# Mutating a nanobody against a RelE/ParE family toxin

The target was a type II toxin-antitoxin system RelE/ParE family toxin from Bacteroidota.

Target sequence: MNPKYTVIWERNALVEFKSILTYLHTQSSNASRIVKLKMLDRVELLKSNPRLAEADKLKSHPNTNFHAFVVFSYRLTYQIVEKEKLIRILRIRHTSKEPLNY

Starting nanobody, numbered sequentially along its chain: EVQLVESGGGLVQPGGSLRLSCAASGFTSSDYANAWFRQAPGKEREGVSGIFGGGELTYYADSVKGRFTISSDNAKNTVYLQMNSLRPEDTAVYYCARSDYWTSDASWRIIPSYWGKGTLVTVSS

A model of the two together, with the target as the first chain:
Amino acid sequence: MNPKYTVIWERNALVEFKSILTYLHTQSSNASRIVKLKMLDRVELLKSNPRLAEADKLKSHPNTNFHAFVVFSYRLTYQIVEKEKLIRILRIRHTSKEPLNY
Amino acid sequence: EVQLVESGGGLVQPGGSLRLSCAASGFTSSDYANAWFRQAPGKEREGVSGIFGGGELTYYADSVKGRFTISSDNAKNTVYLQMNSLRPEDTAVYYCARSDYWTSDASWRIIPSYWGKGTLVTVSS
């Protein structure tokens, strides 16, 4: 049985997630719902598969353990804290903003 | 100063309903994760339910799913826990908590930063 990680969402990611869903809802309530459900499904998979996404190449430093995945047009960045079996969801941003510094 | 004040506890018969309220004051923002915890006599405190924002993220412990509903009124800085089909094993002191982070895991291994004083719920004939 694979070890299970505790996932926490840091404040910046929470605020960004709320802003994204609110914006999408003004465009289409269905689009907002689909993005929400898919993002949450991917986050749930991290509990048993913390490395299923590529490491974040923009922050690829030894021992940082930064990773990212993309859902539709949104990139979620997270950190694995292996000693604590903890996954920290750090940022959720539109991929068009990816070249900007975090 | 920041405060969380629970209300709505009391004595109720098995099968009954009760609504708990958690009024927040002194916080500069409503962008916090809000949670209810409970502690029965002789037992460890456990997470019951949580909500972020207008319900973008919600969580229920398995033991309360389908019976309890968490909701928020951000204009009033108040979080509610509607408790239906109450059972004697729901008897506990219920605490409101706030944190800068969110987790949907029942463990709540990272303790919320802000806590209310608790309100007693007794489910008994």
């Amino acid at each position: 049985m694979n070890p299970k990680y505790t996932v926490i969402w840091e404040r910046n990611a929470l605020v960004e997630f709320k802003s994204i869903l609110t914006y999408l809802h003004t465009q289409s309530s269905n689009a907002s719902r689909i993005v929400k459900l898919k993002m949450l499904d991917r986050v749930e998979l991290l509990k048993s598969n913390p490395r299923l996404a590529e490491a974040d190449k923009l922050k690829s430093h030894p021992n940082t353990n930064f990773h990212a995945f993309v859902v539709f047009s949104y990139r979620l960045t997270y950190q694995i804290v292996e000693k604590e079996k903890l996954i920290r969801i750090l940022r959720i941003r539109h991929t068009s903003k990816e070249p900007l510094n975090y | 100063e920041v405060q969380l004040v629970e209300s709505g506890g009391g004595l109720v018969q098995p099968g009954g309903s009760l609504r708990l309220s958690c009024a927040a004051s002194g916080f500069t923002s409503s962008d916090y994760a809000n949670a209810w915890f409970r502690q029965a006599p002789g037992k460890e405190r456990e997470g019951v339910s949580g909500i972020f924002g207008g319900g973008e993220l919600t969580y229920y412990a398995d033991s309360v799913k389908g019976r309890f509903t968490i909701s928020s009124d951000n204009a009033k800085n108040t979080v509610y826990l509607q408790m239906n089909s109450l059972r004697p094993e729901d008897t506990a002191v219920y605490y409101c908590a706030r944190s800068d982070y969110w987790t949907s895991d029942a463990s709540w291994r990272i303790i919320p930063s802000y806590w209310g004083k608790g309100t007693l719920v007794t489910v008994s004939s």

None of these binders was made or tested, and all structures and outcomes are computed predictions.

1. With D31E in CDR1 and S104H in CDR3, the first candidate scored below the starting design, which remained the current lead. Like the aspartate, E31 formed a salt bridge with the target's K18 and a backbone hydrogen bond to its R11. S104 had only grazed the target's K47, and the larger histidine brushed several more residues without settling against any. These contacts do not explain the decline.

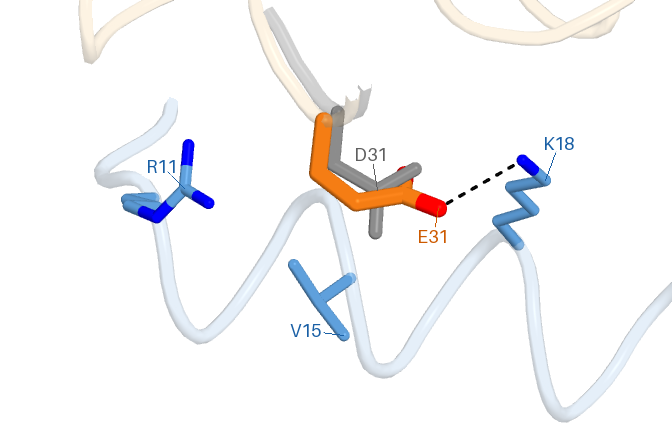
D31E near the target's R11, V15 and K18, with the old side chain gray, the new one orange and target residues blue. Only one of the repeated predictions is pictured each time, with dashes for its possible hydrogen bonds; the text goes by what most predictions agree on, which may be fewer bonds.

2. A33P in CDR1 and Y101R in CDR3 together scored above the starting design and were carried forward as the current lead. A33 had made no steady contact, whereas proline packed on the target's L14. R101 kept the tyrosine's packing on the target's I8 and also reached E10, its positive charge forming a salt bridge. Elsewhere, the binder's S30 gained hydrogen bonds to the target's K18 and Y32 packed on R11, while E56 lost a backbone hydrogen bond to K36 and D105 stopped packing on T6. Either mutation, or both, could have produced the gain.

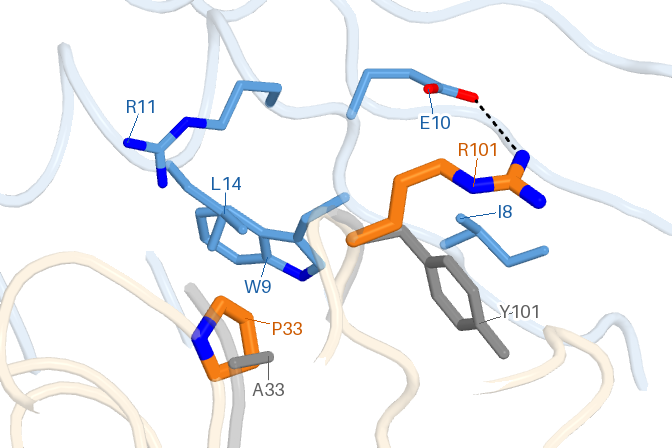
Y101R and A33P with the target's I8, W9, E10, R11 and L14.

3. The single CDR2 mutation L57N scored far below the current lead. Leucine had rested on the target's W9, F17 and L40, a hydrophobic patch drawn from a strand and helices. With asparagine, the nanobody could not be placed reliably. A polar amide was probably a poor substitute on a surface offering it few hydrogen-bond partners.

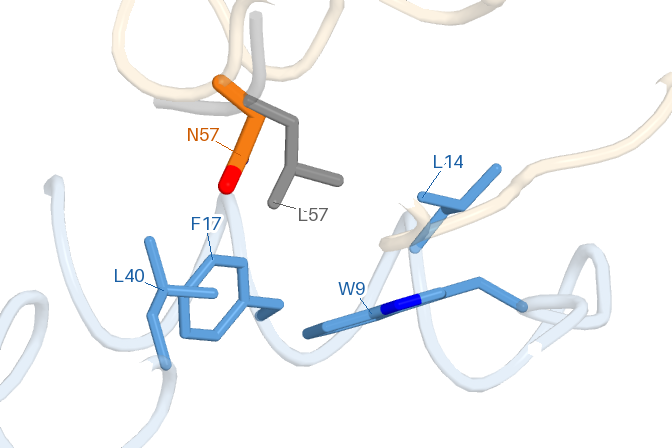
L57N, overlaid on the lead's pose, with the target's W9, L14, F17 and L40.

4. Combining G55S in CDR2 with D105G in CDR3 gave a candidate that scored far below the lead and had no dependable pose. G55 had only skimmed the target's K36, while D105 had hydrogen-bonded to its T6. Glycine at 105 removed the side chain available for that bond, and serine at 55 may have restricted a turn that needed glycine's flexibility. The two effects could not be separated.

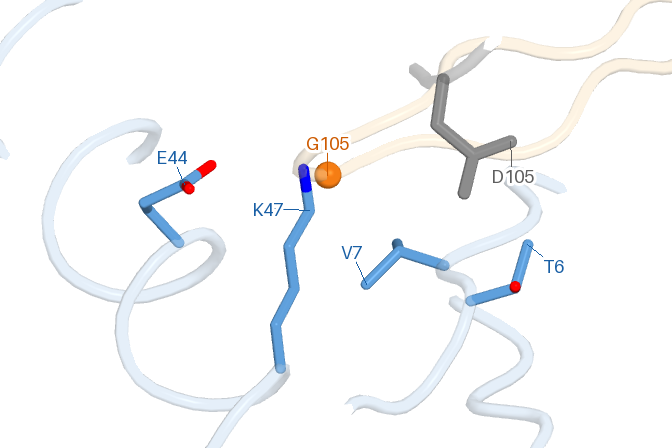
D105G, overlaid on the lead's pose, with the target's T6, V7, E44 and K47.

5. Two CDR3 mutations, W102L and R109H, scored far below the current lead. W102 had formed a backbone-to-backbone hydrogen bond with the target's W9 and packed on both W9 and L14. Leucine kept the bond and the L14 contact but no longer packed on W9. R109 had packed on the target's T6 and L86, hydrogen-bonded to T6 and the E84 backbone, and made a salt bridge with E84. The shorter, largely neutral histidine held none of these contacts, so both mutations plausibly contributed.

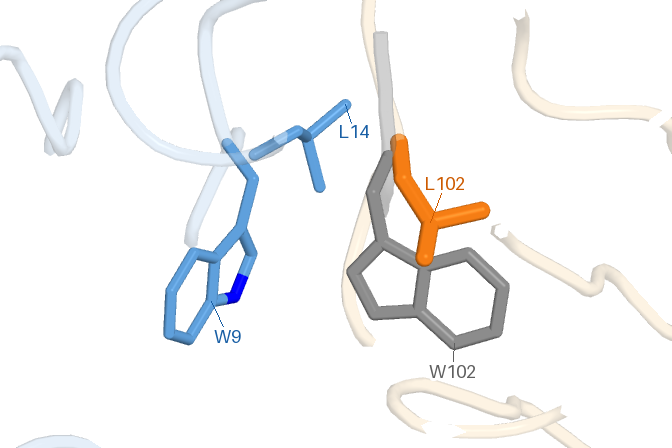
W102L beside the target's W9 and L14.

6. The candidate carrying S30E in CDR1 and L57Y in CDR2 scored far below the lead. No convincing complex emerged. S30 had hydrogen-bonded to the target's K18, and L57 had sat on its W9, F17 and L40. Glutamate might seem a natural partner for lysine, but opposite charges help only if the geometry allows it. Tyrosine may have been too bulky or too polar for the leucine's place, although it was not tried alone.

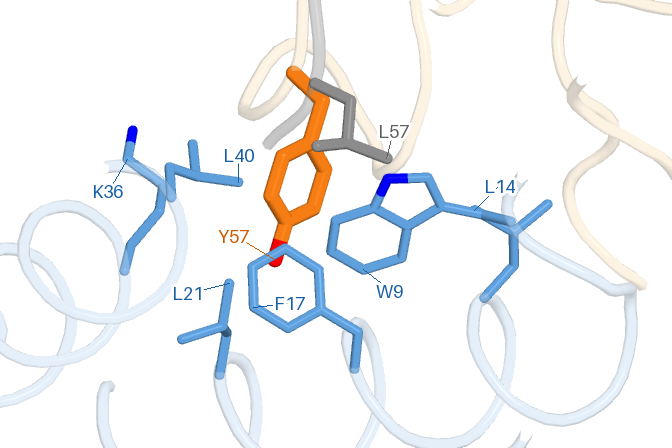
L57Y, overlaid on the lead's pose, with the target's W9, L14, F17, L21, K36 and L40.

7. Next came S30V in CDR1 with W102K in CDR3, which scored far below the current lead and left the binding pose uncertain. Valine lacked the hydroxyl that serine had offered the target's K18. Lysine replaced the broad ring lying on the target's W9 and L14 with a flexible, charged chain. Putting a charge on that hydrophobic surface was a plausible cause, though the valine may have added to it.

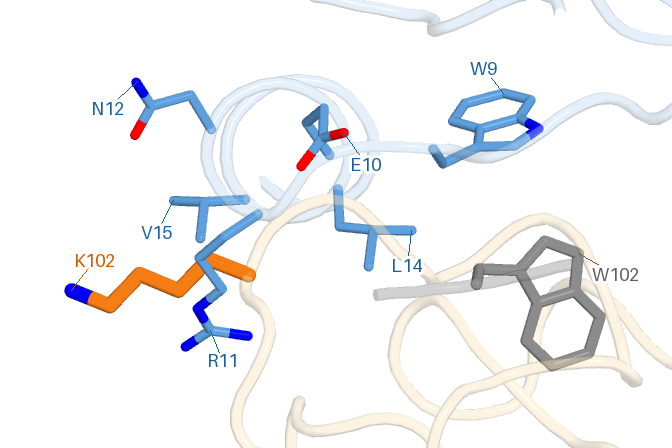
W102K, overlaid on the lead's pose, with the target's W9, E10, R11 and L14.

8. S30D and W102F, at the same two positions, scored about level with the lead and were not kept. Phenylalanine preserved the backbone bond to the target's W9 and the packing on W9 and L14, while D30 lost steady contact with the target. This suggested that serine's bonds to the target's K18 were dispensable, and that position 102 could manage with a smaller aromatic ring. It also made the partners of the S30 mutations, L57Y and W102K, the likelier causes in candidates 6 and 7.

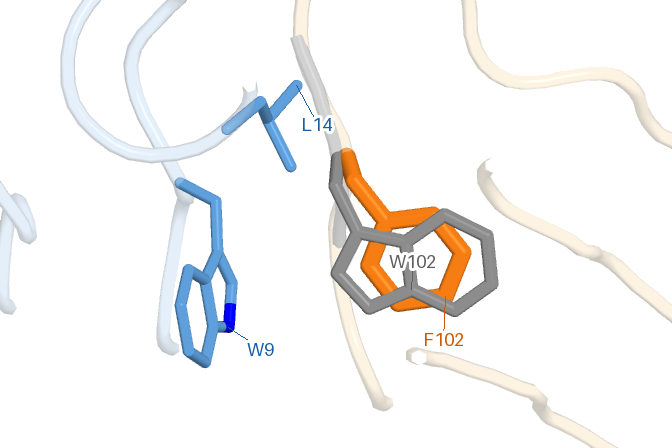
W102F beside the target's W9 and L14.

9. On its own, E56I in CDR2 scored above the current lead and took its place. Glutamate had packed only on the target's L21, whereas isoleucine covered F17, K18 and L21 on one face of a helix. A branched hydrocarbon probably suited this spot better than a carboxylate, since even lysine offers a nonpolar stem to pack against. The gain came even though the binder's neighbouring L57 lost its packing on the target's W9 and F17.

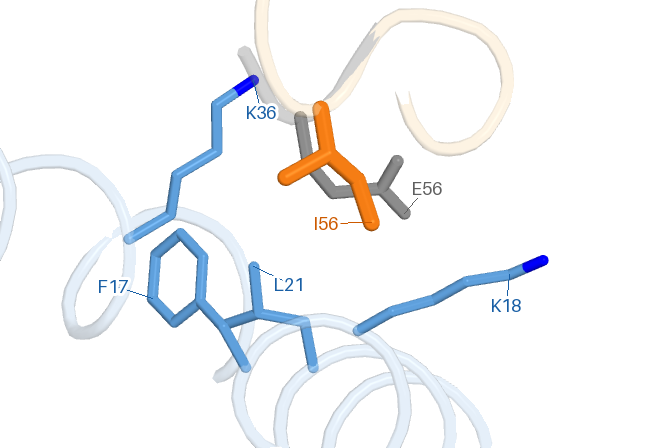
E56I with the target's F17, K18, L21 and K36.

10. Placing two tyrosines in CDR3, W102Y and D105Y, scored far below the new lead. The prediction gave no trustworthy pose. W102 had lain on the target's W9 and L14, and D105 had packed on and hydrogen-bonded to its T6. Because phenylalanine had been tolerated at 102, aromatic character alone did not account for the result. The added hydroxyl there, the much larger side chain at 105, or both may have interfered.

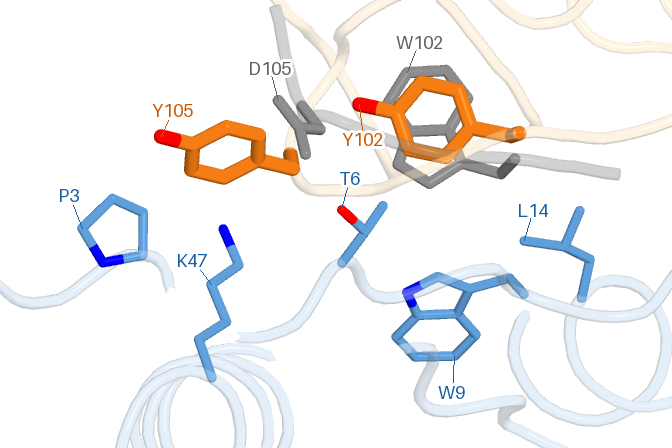
W102Y and D105Y with the target's P3, T6, W9, L14 and K47.

11. I56N in CDR2, paired with S104R in CDR3, scored far below the current lead, with no well-defined placement on the target. Asparagine put a polar group where isoleucine had covered the target's F17, K18 and L21, so a loss was consistent with candidate 9. However, S104 had lain just at the edge of the target's K47, and arginine there could have added crowding or charge repulsion.

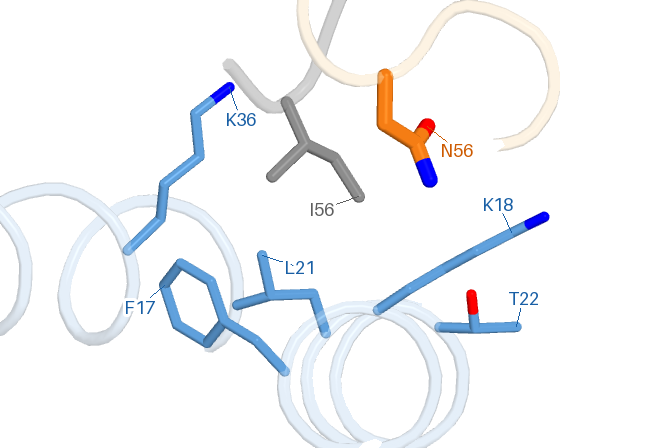
I56N with the target's F17, K18, L21, T22 and K36.

12. The pair F52P in CDR2 and R109D in CDR3 scored far below the lead. Its pose could not be predicted with confidence. F52 had packed on the target's L14 and K18, and proline both removed the aromatic ring and constrained the backbone. R109 had packed on the target's T6 and L86 and hydrogen-bonded to the E84 backbone. Aspartate was shorter and brought a negative charge toward that glutamate. Either change could have been disruptive.

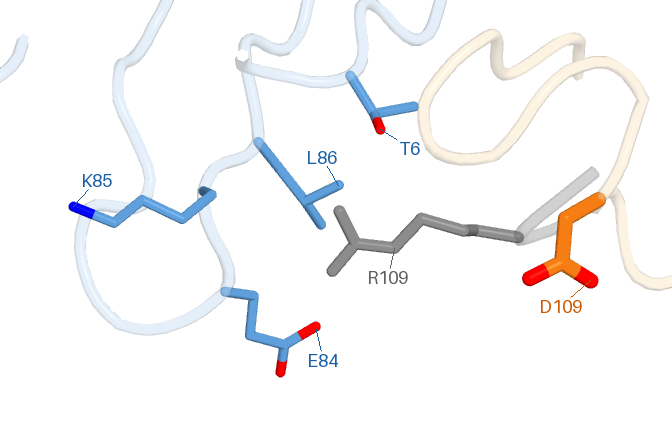
R109D, overlaid on the lead's pose, with the target's T6, E84, K85 and L86.

13. T58I in CDR2 and W108Y in CDR3 scored above the current lead, and both were carried forward. Position 58 made no steady contact before or after. W108 had made none either, but tyrosine packed on the target's strand residues T6, I8 and L86, perhaps because its smaller ring fitted there. The binder's T103 also gained packing on I8, while R109 gave up its contacts with T6, E84 and L86. Y108 thus appeared to take over part of the arginine's site, though a contribution from I58 could not be excluded.

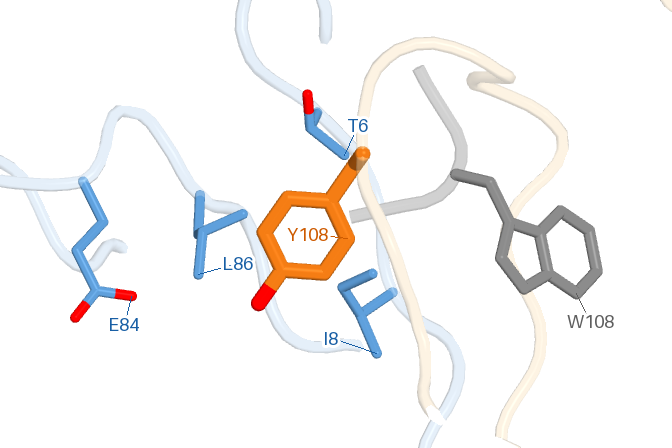
W108Y with the target's T6, I8, E84 and L86.

14. Restoring two original residues, through I56E in CDR2 and Y108W in CDR3, scored far below the lead. E56 packed on the target's L21 alone, giving up F17 and K18, and W108 lost the tyrosine's hold on T6, I8 and L86. The binder's L57 returned to F17, and R109 to T6 and the E84 backbone, but this evidently did not compensate. I58 was still present, so it could not sustain the lead's score without the other two residues.

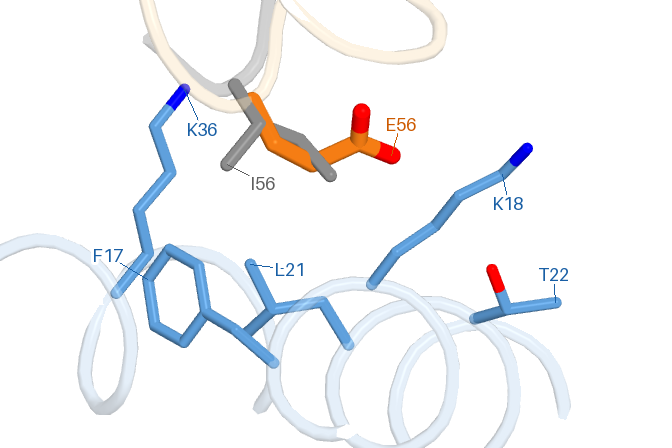
I56E with the target's F17, K18, L21, T22 and K36.

15. With Y32R in CDR1 and D100Y in CDR3, the candidate scored below the current lead. Y32 had packed on the target's R11, but arginine made no steady contact, possibly because like charges repel. D100 by then touched the target only lightly, and its replacement tyrosine packed on R11. Although the binder's D31 gained packing on the target's K18, it lost its backbone bond to R11, and S30 lost its bonds to K18. Moving the aromatic contact from CDR1 to CDR3 did not appear to be an even trade.

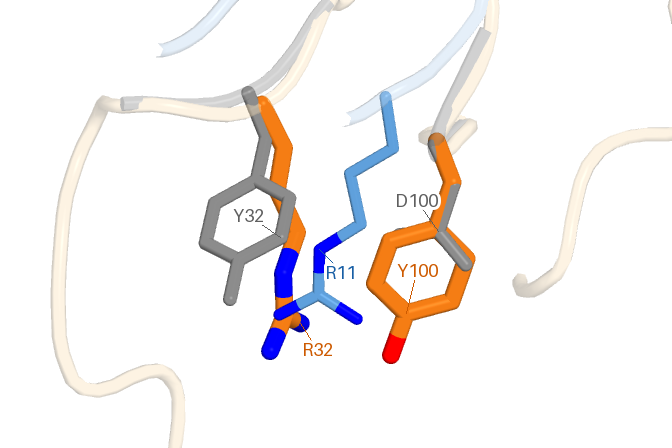
D100Y and Y32R around the target's R11.

16. T103Y, a single CDR3 mutation, scored far below the lead. Threonine had hydrogen-bonded to the backbone of the target's V7 and packed on I8. Tyrosine kept the packing but lost the bond, probably because its hydroxyl sat too far from the main chain. The binder's S104 bonded to the V7 backbone instead, while D105 lost its packing on T6 and S30 its bonds to K18. These shifts suggested that the large ring disturbed the fit beyond its own position.

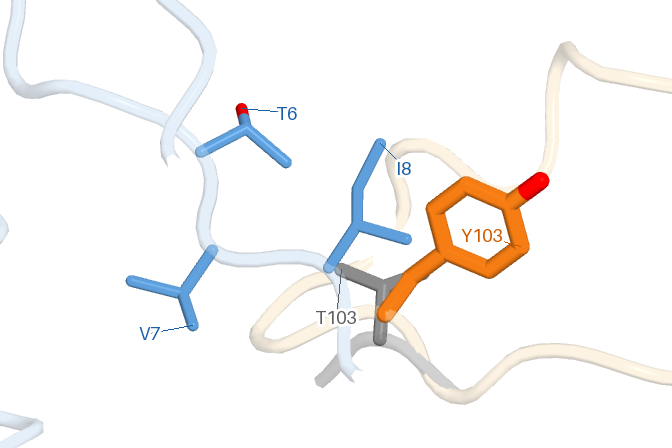
T103Y with the target's T6, V7 and I8.

The best design overall was candidate 13, which carried A33P, E56I, T58I, Y101R and W108Y. It scored far above the starting design and had a confidently predicted interface.

Final sequence: EVQLVESGGGLVQPGGSLRLSCAASGFTSSDYPNAWFRQAPGKEREGVSGIFGGGILIYYADSVKGRFTISSDNAKNTVYLQMNSLRPEDTAVYYCARSDRWTSDASYRIIPSYWGKGTLVTVSS

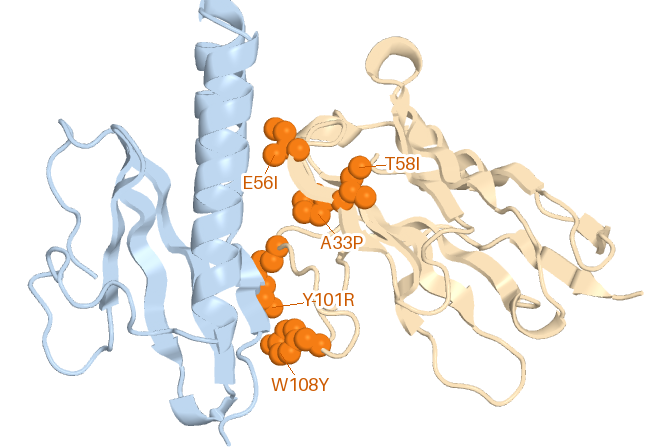
The final complex, with the target pale blue, the binder pale orange and side chains that differ from the start as orange spheres.

Along the target's strand from T6 to W9, the predictions favored a closely fitted CDR3. The binder's T103 supplied a short hydroxyl side chain for the V7 backbone, D105 hydrogen-bonded to T6, and Y108 and I110 packed on I8, with Y108 also covering T6 and L86. Position 102 paired its backbone with the target's W9 and seemed to need a nonpolar aromatic ring, tryptophan or phenylalanine, against W9 and L14. At the end of the strand, the binder's R101 matched the charge of the target's E10.

On the target's helices, the predictions mainly favored hydrophobic side chains from the binder: P33 on L14, F52 on L14 and K18, I56 on F17, K18 and L21, and L57 on L40. Beside them, the binder's D31 formed a salt bridge with K18 and Y32 packed on R11, while position 30 appeared more forgiving.

The clearest things to avoid for predicted binding were polar residues at binder positions 56 and 57, and a bulky ring at 103. Evidence from paired mutations also argued, less firmly, against lysine or leucine at 102, tyrosine at 57, arginine at 32, and replacing F52 or D105.